# Tuning a minibinder against an HxlR-type protein

The target is an HTH hxlR-type domain-containing protein from Bacilli, and the sequence shown may be only one domain of it. The binding site combines helices, loops and a little strand surface, with both acidic and basic patches. A 69-residue minibinder meets it with two helices.

Target sequence: MKQAIYNIGVENTMRIIGGKWKPIILCHLKHGKMRTGQLRRAIPNITQKMLTQQLRELEDDGIVARKVYSQVPPKVEYSLTEYGHSLNKILEELCVWGEEDIDRRKANGENIILLNREDVEYEKLPYAD

Starting binder: MSEEEEKEWRKRQRKILRAKYRRLQGYLRLHTQLYAEEDDPEDKENLAENIERIKKELDEIARRIRELQ

Backbone model:
């Protein structure tokens, strides 16, 4: 039996949801199941390779469920597990803090667009593919 | 808690809830756009379920804001 050692609890939290993409993916999946292509539409600057890697890691950690439908071509859907939904309150608090910081930066003259609060069409935004 | 402290707490809670409401509106717009663009009937039905879930959350947040008036 391997012994796992953490400095503090947040280290384990970051192991699971750390990085740029995983919290964003989880916030989108909070609202229901989505296909890979729908998630790419929701996160315009993520690559297919990065999205797939992030979803696999979240699946391996028991946070995201992956369902494959038998058809041609195969259809794959992602959703939060019950355990994954337990992160919703934490993600909400991160969003609150993050939005307040953005508001402060805008008040100091920074030019910032927050996509899920702006009336912009995601498909018209510049992104790197 | 003093009357002034309670008033300030309510103001802060309403601000947080309004921000959450705006976030949910953003998700509603996204899922509505995905629904409009989707051709597969099963995928459209799933997106409609997502939209309904978001609308229920919006209604709940609106109720909580009214309770803090």
């Amino acid at each position: 039996m391997k012994q796992a050692i953490y400095n503090i609890g947040v280290e384990n939290t970051m192991r699971i949801i750390g990085g740029k993409w995983k919290p964003i993916i989880l916030c989108h999946l909070k609202h229901g199941k989505m296909r890979t292509g729908q998630l790419r539409r929701a996160i315009p600057n993520i690559t297919q390779k990065m999205l797939t890697q992030q979803l696999r890691e979240l699946e391996d950690d028991g946070i995201v469920a992956r369902k494959v439908y038998s058809q041609v071509p195969p259809k794959v859907e992602y959703s939060l597990t019950e355990y994954g939904h337990s992160l919703n309150k934490i993600l909400e608090e991160l969003c609150v803090w993050g939005e307040e910081d953005i508001d402060r930066r805008k008040a100091n003259g920074e030019n910032i667009i927050l996509l899920n609060r702006e009336d912009v069409e995601y498909e018209k935004l510049p992104y790197a593919d | 808690m003093s009357e002034e402290e309670e008033k300030e707490w309510r103001k802060r809670q309403r601000k947080i809830l309004r921000a959450k409401y705006r976030r949910l509106q953003g998700y509603l717009r996204l899922h509505t756009q995905l629904y409009a663009e989707e051709d597969d009937p099963e995928d459209k039905e799933n997106l409609a379920e997502n939209i309904e879930r978001i609308k229920k959350e919006l209604d709940e947040i609106a109720r909580r804001i009214r309770e803090l008036q």

All structures and binding outcomes here are computed predictions, and none has been checked by experiment.

Each candidate changes the baseline, meaning the best design so far, and is compared with it. Target residues are always marked as such, and all others belong to the binder.

## Helix 1 and the neighbouring face of helix 2

If we make A19V/Q33T, do we lose predicted affinity?

Result: Yes, predicted affinity falls, and the starting design stays the baseline. Valine, like alanine, only grazes target E99. Threonine gives up Q33's faint contact with target R41, and R23 stops resting against target E99. Both new residues are beta-branched and may suit helix 1 poorly, but their effects cannot be separated.

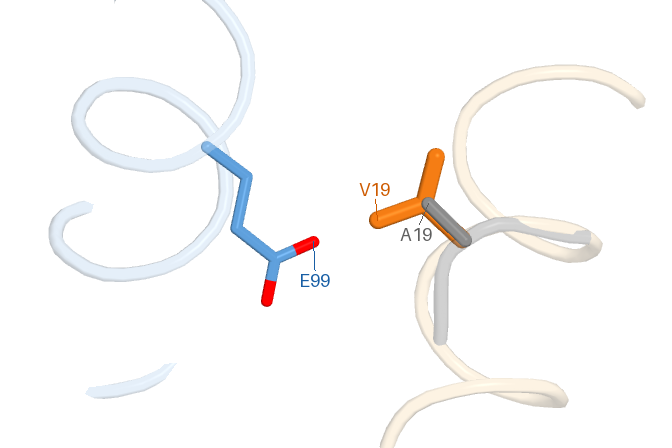
A19V beside target E99, with the old side chain gray, the new one orange and target residues blue. Dashes in these pictures mark polar contacts in a single prediction; the text follows the consensus of the predictions, so the two can differ.

Does modelled binding survive K20Y/N46Y intact?

Result: Yes, it is predicted to stay about the same, and neither change is kept. Y20 still lies against target E92 and adds a hydrogen bond to target K30. Y46 trades a hydrogen bond with target E77 for one with target Q38, which L47 stops packing against. Gains and losses may cancel.

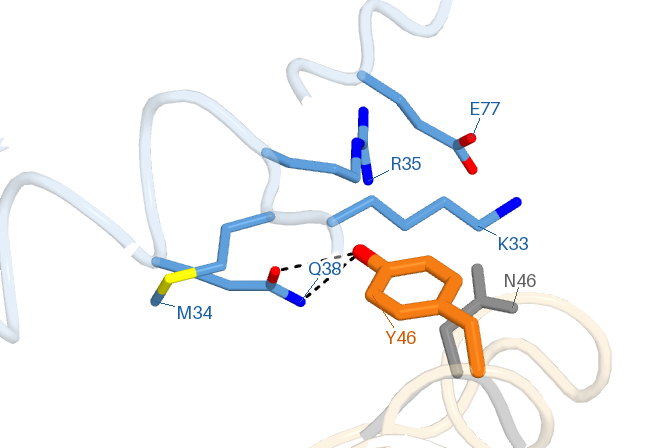
N46Y among target K33, M34, R35, Q38 and E77.

How does K20Y/L30Y affect this binder compared with the baseline?

Result: It is predicted to underperform by a wide margin and is dropped. L30 sits against target A42 and Y122, whereas tyrosine meets target H28 instead. R29 also loses its salt bridge to target D119. Since K20Y was tolerated in the previous candidate, suspicion falls on position 30, where a ring may not fit leucine's place.

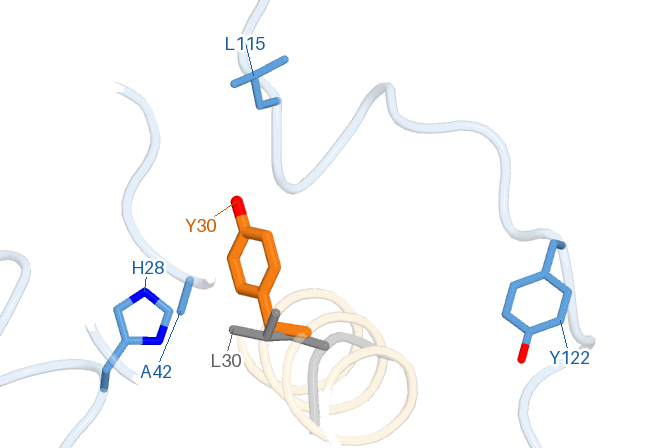
L30Y with target H28, A42, L115 and Y122.

Is A19Y/N50Q likely to make the binder stickier in the model?

Result: Yes, it is predicted to be stickier, and both changes enter the baseline. Y19 spreads across target E99, E100 and D103, hydrogen bonding to the last. Nearby, R12 and K15 gain salt bridges to target E100 and I16 settles against target V96, although some contacts elsewhere lapse. Q50 repeats asparagine's contacts with target H31, G32 and K33, so the tyrosine is the likelier contributor.

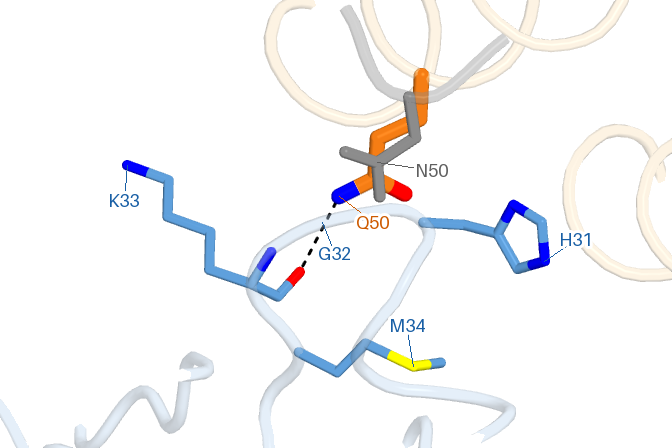
N50Q beside target H31, G32, K33 and M34.

## Charged side chains along helix 1

If we make R12E/R29K, do we lose computed affinity?

Result: No, computed affinity is roughly kept, and the baseline stands. Reversing the charge at position 12 removes the salt bridge to target E100. K29 forms one with target D119, where arginine had only been skimming target residues 116 to 118. One charge pair may compensate for the other.

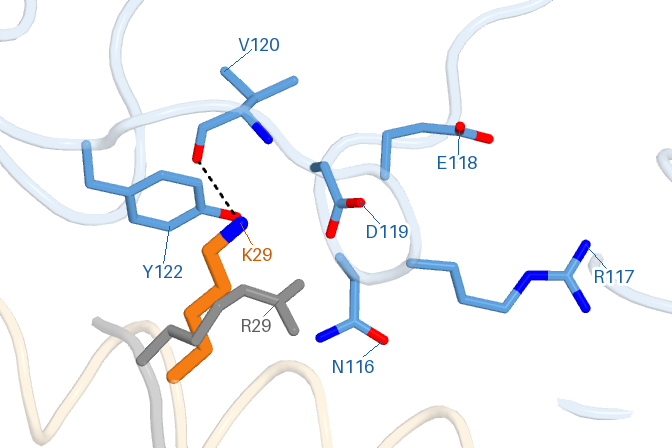
R29K near target N116 through V120 and Y122.

Does predicted binding survive Y21F/E37Q intact?

Result: Yes, it is essentially intact in the model, though the changes are not adopted. Neither ring at position 21 holds a contact with the target. Q37 replaces the salt bridge to target R41 with hydrogen bonds to target R41 and E123. Neighbouring E38 takes over the charge pairing, which may cushion the change.

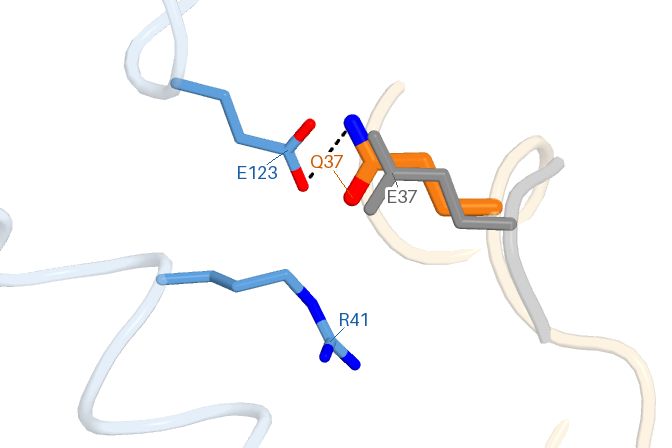
E37Q with target R41 and E123.

How does R23M/Q50N compare with the baseline?

Result: It is predicted to match the baseline, which is retained. Methionine forfeits R23's salt bridges to target E92 and E99, but lies against target C95 and E99 while its backbone hydrogen bonds to target N116. N50 makes the same contacts as glutamine. That this reversal is tolerated again suggests Y19 drove the earlier gain.

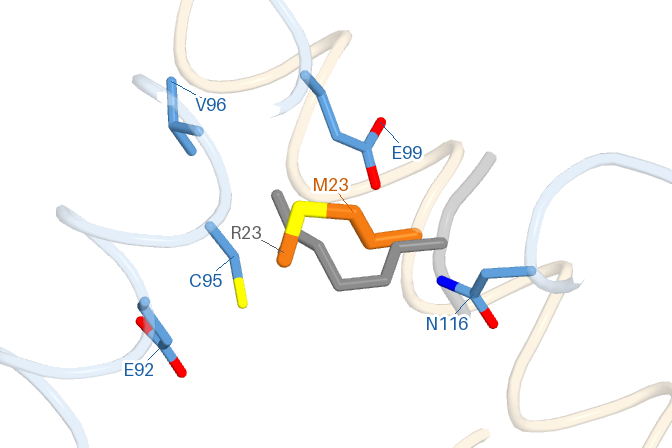
R23M among target E92, C95, V96, E99 and N116.

## The middle of the interface and its flanks

Is G26T/L30W expected to make the binder stickier?

Result: No, it is predicted to be far less sticky and is discarded. Tryptophan leaves target A42 for target H28, L115 and N116. T26 adds hydrogen bonds to the backbone of target N116 and E118, where glycine made only glancing contact, but Y19 loses its packing against target D103. As with L30Y, excess bulk may disturb the fit, although T26 could share the blame.

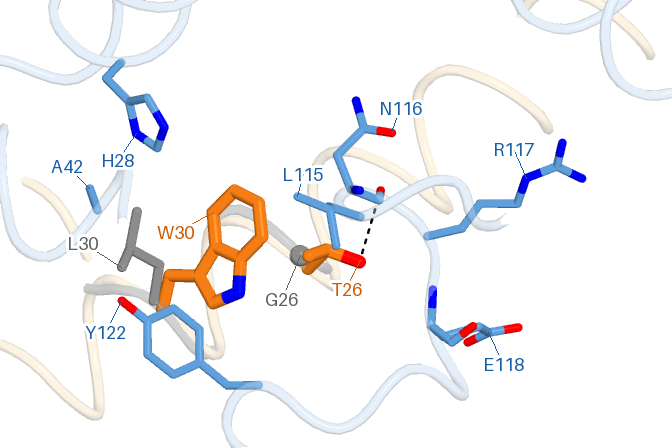
L30W and G26T with target H28, A42, L115 through E118 and Y122.

If we make R22Y/I54T, do we lose modelled affinity?

Result: Yes, modelled affinity falls, so the baseline stays. Y22 remains against target R117 and removes a close pairing of positive charges, which would ordinarily help. T54, however, loses isoleucine's contact with target H31. The smaller, more polar side chain on helix 2 is a plausible cause.

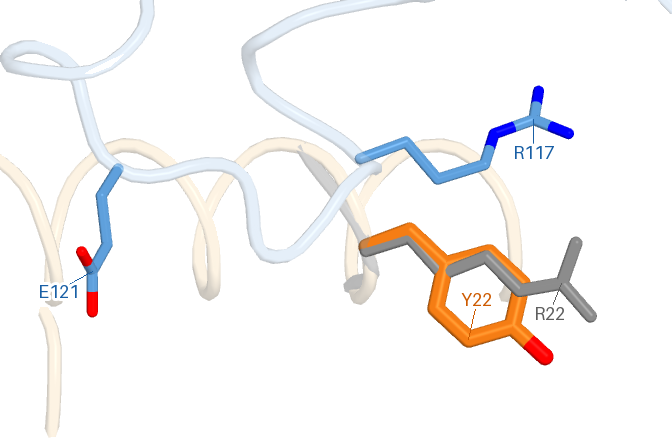
R22Y beside target R117 and E121.

Does computed binding survive Y19R/K55T intact?

Result: No, it is predicted to weaken sharply, and the pair is rejected. R19 forms salt bridges with target E100 and D103 but brings its positive charge close to target R117. K15 loses its bridge to target E100, and I16 leaves target V96. Position 55 has no lasting target contact in either form, suggesting that charge pairing cannot replace the tyrosine.

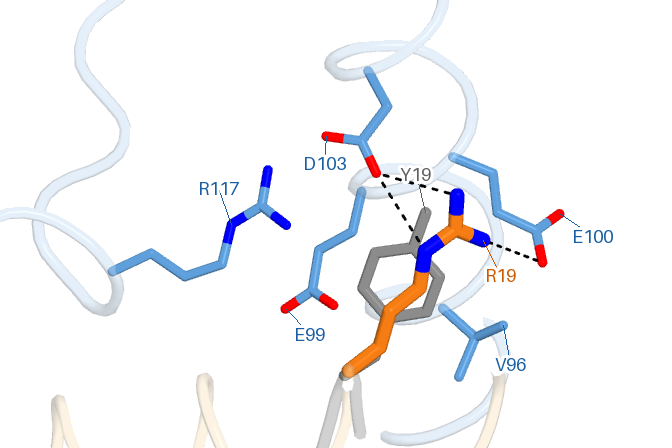
Y19R among target V96, E99, E100, D103 and R117.

How does D43G/L47N affect the binder relative to the baseline?

Result: It is expected to underperform and is not kept. Glycine removes D43's salt bridges to target R35 and K75, although D40 picks up the latter. Position 47 only brushes target Q38 either way. Q50 and I54 both stop packing against target H31, perhaps because glycine and asparagine, both poor helix formers, loosen helix 2.

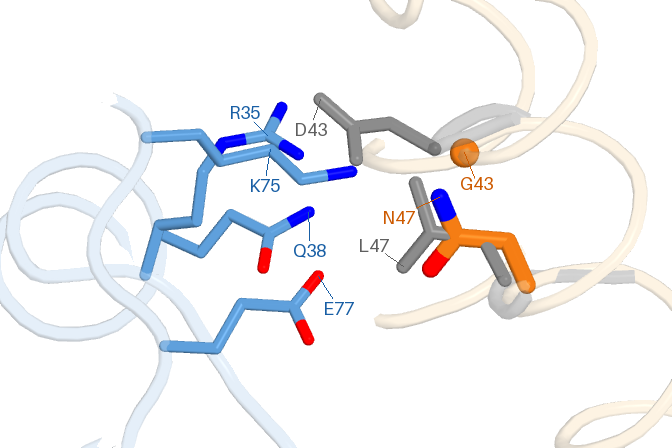
D43G and L47N near target R35, Q38, K75 and E77.

Is H31K/Q69R likely to make the modelled binder stickier?

Result: Yes, it is predicted to be stickier and becomes the baseline. The binder's H31 lightly touched target H31, and K31 is just as loosely placed by target H28 and M34. Position 69 makes no persistent contact before or after. Elsewhere, Y27 gains contact with target C27, and E57 hydrogen bonds to target H31. The changed residues' own contacts do not explain the gain, which may be indirect.

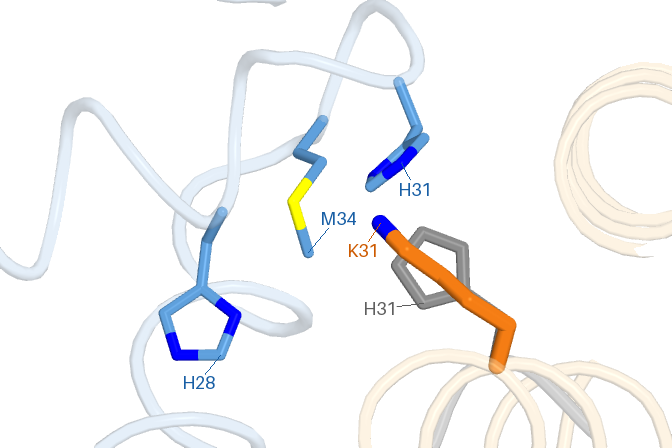
Binder change H31K beside target H28, H31 and M34.

## Facing the target's C-terminal stretch

If we make R22M/Q33R, do we lose predicted affinity?

Result: No, predicted affinity holds about level, and the baseline is unchanged. Methionine rests against target R117 without arginine's like charge. R33 surrenders Q33's hydrogen bonds to the backbone of target V120 and Y122, merely grazing the latter. Relief at one position may offset loss at the other.

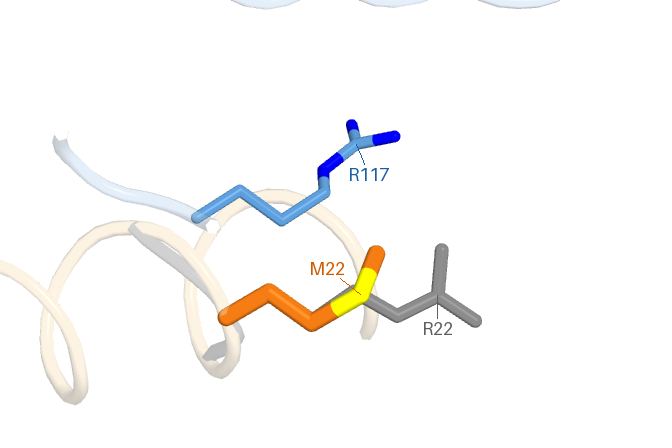
R22M next to target R117.

Does modelled binding survive R18G/Q25L intact?

Result: Yes, it is predicted to be about the same, and neither change carries forward. Neither original residue engages the target steadily. L25 now reaches target E118, and G18 just meets target L125. Other contacts appear along the target's tail, but K15 loses its bridge to target E100 and Y19 packs less widely, possibly evening things out.

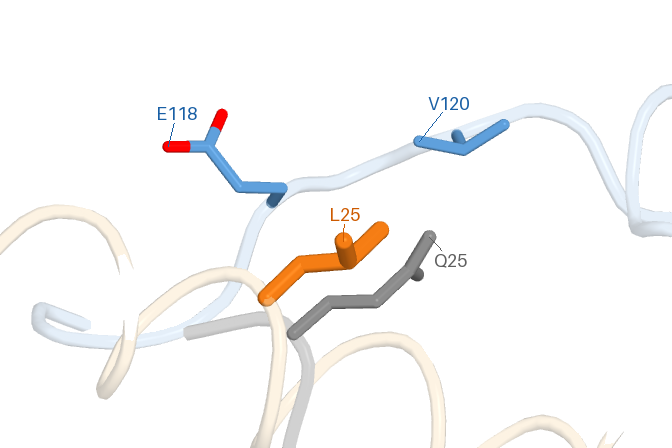
Q25L with target E118 and V120.

## The contact face of helix 1

How does L30A/E37K fare against the baseline?

Result: It is predicted to underperform and is set aside. Alanine loses leucine's contacts with target A42 and Y122 and scarcely reaches target H28. K37 cannot keep glutamate's salt bridge to target R41. Either loss could matter, though the outcome fits a preference for a medium-sized side chain at position 30.

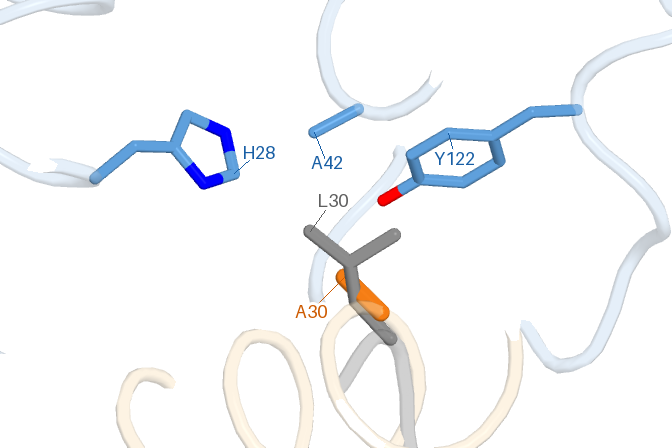
L30A with target H28, A42 and Y122.

Is Y19N/N46Q expected to make the binder stickier toward the target?

Result: No, it is predicted to be much less sticky, so the baseline remains. In this baseline Y19 touches target V96, E99, E100, D103 and R117, while the short asparagine offers only a hydrogen bond to target R117. Q46 stays against target K33 but loses the hydrogen bond to its backbone. Losing the ring's broad coverage is probably the larger cost.

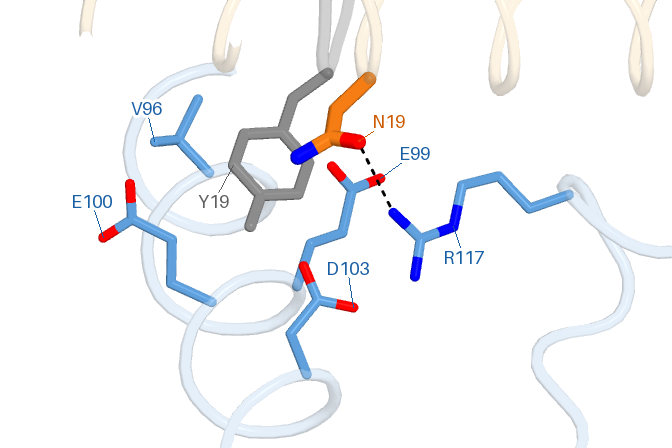
Y19N among target V96, E99, E100, D103 and R117.

If we make Y19F/D43P, do we lose computed affinity?

Result: Yes, computed affinity falls steeply, and both changes are dropped. Phenylalanine preserves tyrosine's packing but lacks the hydroxyl that bonds to target D103. Proline touches target R35 but loses D43's salt bridges and may distort helix 2, where R53 and E57 lose their hydrogen bonds to target H31. The fall cannot be assigned to the missing hydroxyl alone.

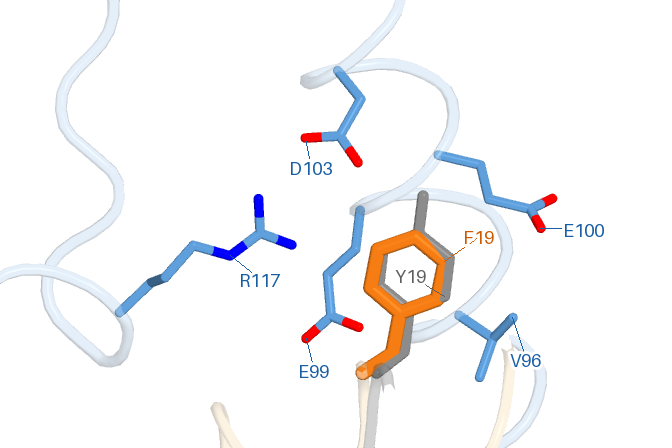
Y19F with target V96, E99, E100, D103 and R117.

Does predicted binding survive R22M/Y27F intact?

Result: Yes, it is about level in the model, and the baseline is kept. M22 again replaces a like-charge pairing with packing against target R117. F27 holds on to target C27 and H28 but loses target H31. The hydroxyl at position 27 may be dispensable, unless methionine masks its loss.

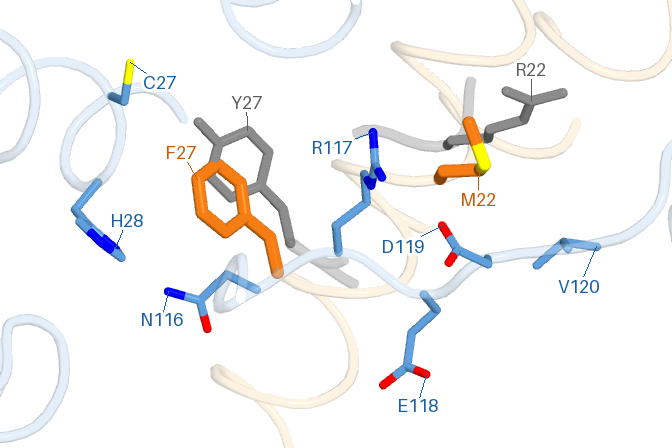
R22M and Y27F with target C27, H28 and N116 through V120.

How does Y19K/E37Y affect this binder compared with the baseline?

Result: It is predicted to underperform and is not adopted. K19 forms a salt bridge with target D103 but loses the ring's packing, while the links from K15 to target E100 and from I16 to target V96 disappear. Y37 lies against target R41 and E123 without glutamate's salt bridge. As with Y19R, positive charge seems a poor substitute for tyrosine, though E37Y may contribute.

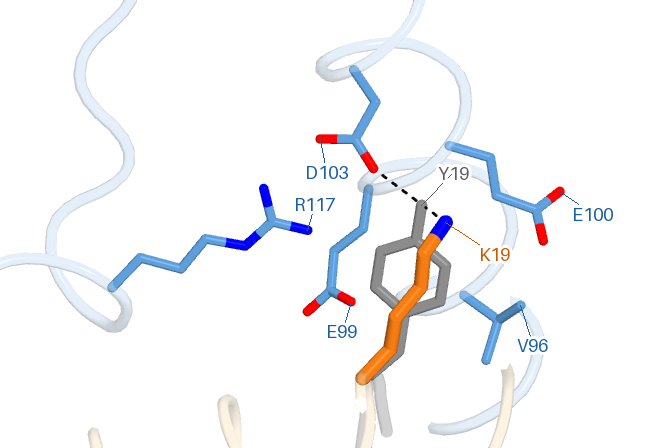
Y19K among target V96, E99, E100, D103 and R117.

## The whole interface

The best design overall carries A19Y/H31K/N50Q/Q69R. It is predicted to be far better than the start, and its interface is modelled with confidence.

Final binder: MSEEEEKEWRKRQRKILRYKYRRLQGYLRLKTQLYAEEDDPEDKENLAEQIERIKKELDEIARRIRELR

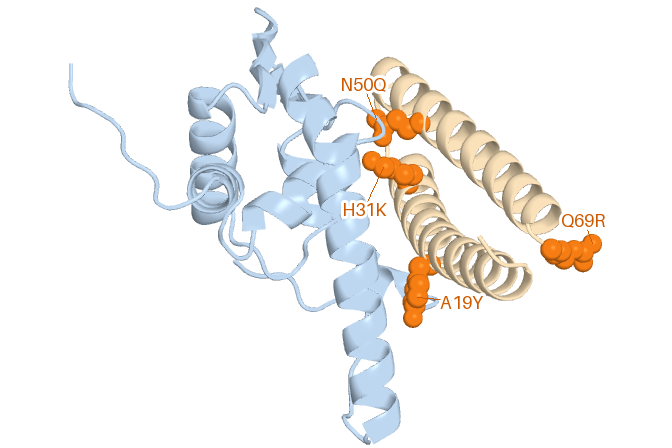
The final complex, with the target pale blue, the binder pale orange and side chains that differ from the start as orange spheres.

Because changes came in pairs, the preferences of single positions are inferences. The predictions most consistently favor tyrosine at position 19, with its ring across the target's acidic helix and a hydrogen bond to target D103, supported by R12, K15 and I16. They also favor leucine at position 30, against target A42 and Y122. Every candidate that replaced Y19 or L30 fared worse.

On helix 2, the predictions favor an acidic residue at position 43, facing target R35 and K75, and a hydrophobic one at position 54, against target H31. Either asparagine or glutamine serves at position 50. Parts of helix 1 also appear forgiving: arginine or methionine at 22 and 23, tyrosine or phenylalanine at 27, and glutamate or glutamine at 37. K31 and R69 are favored as a pair, for reasons that remain unclear.

The predictions argue against large rings or alanine at position 30, small or positively charged residues at 19, and glycine or proline at 43. A new salt bridge or hydrogen bond appears to be poor compensation when it comes at the expense of well-fitted packing.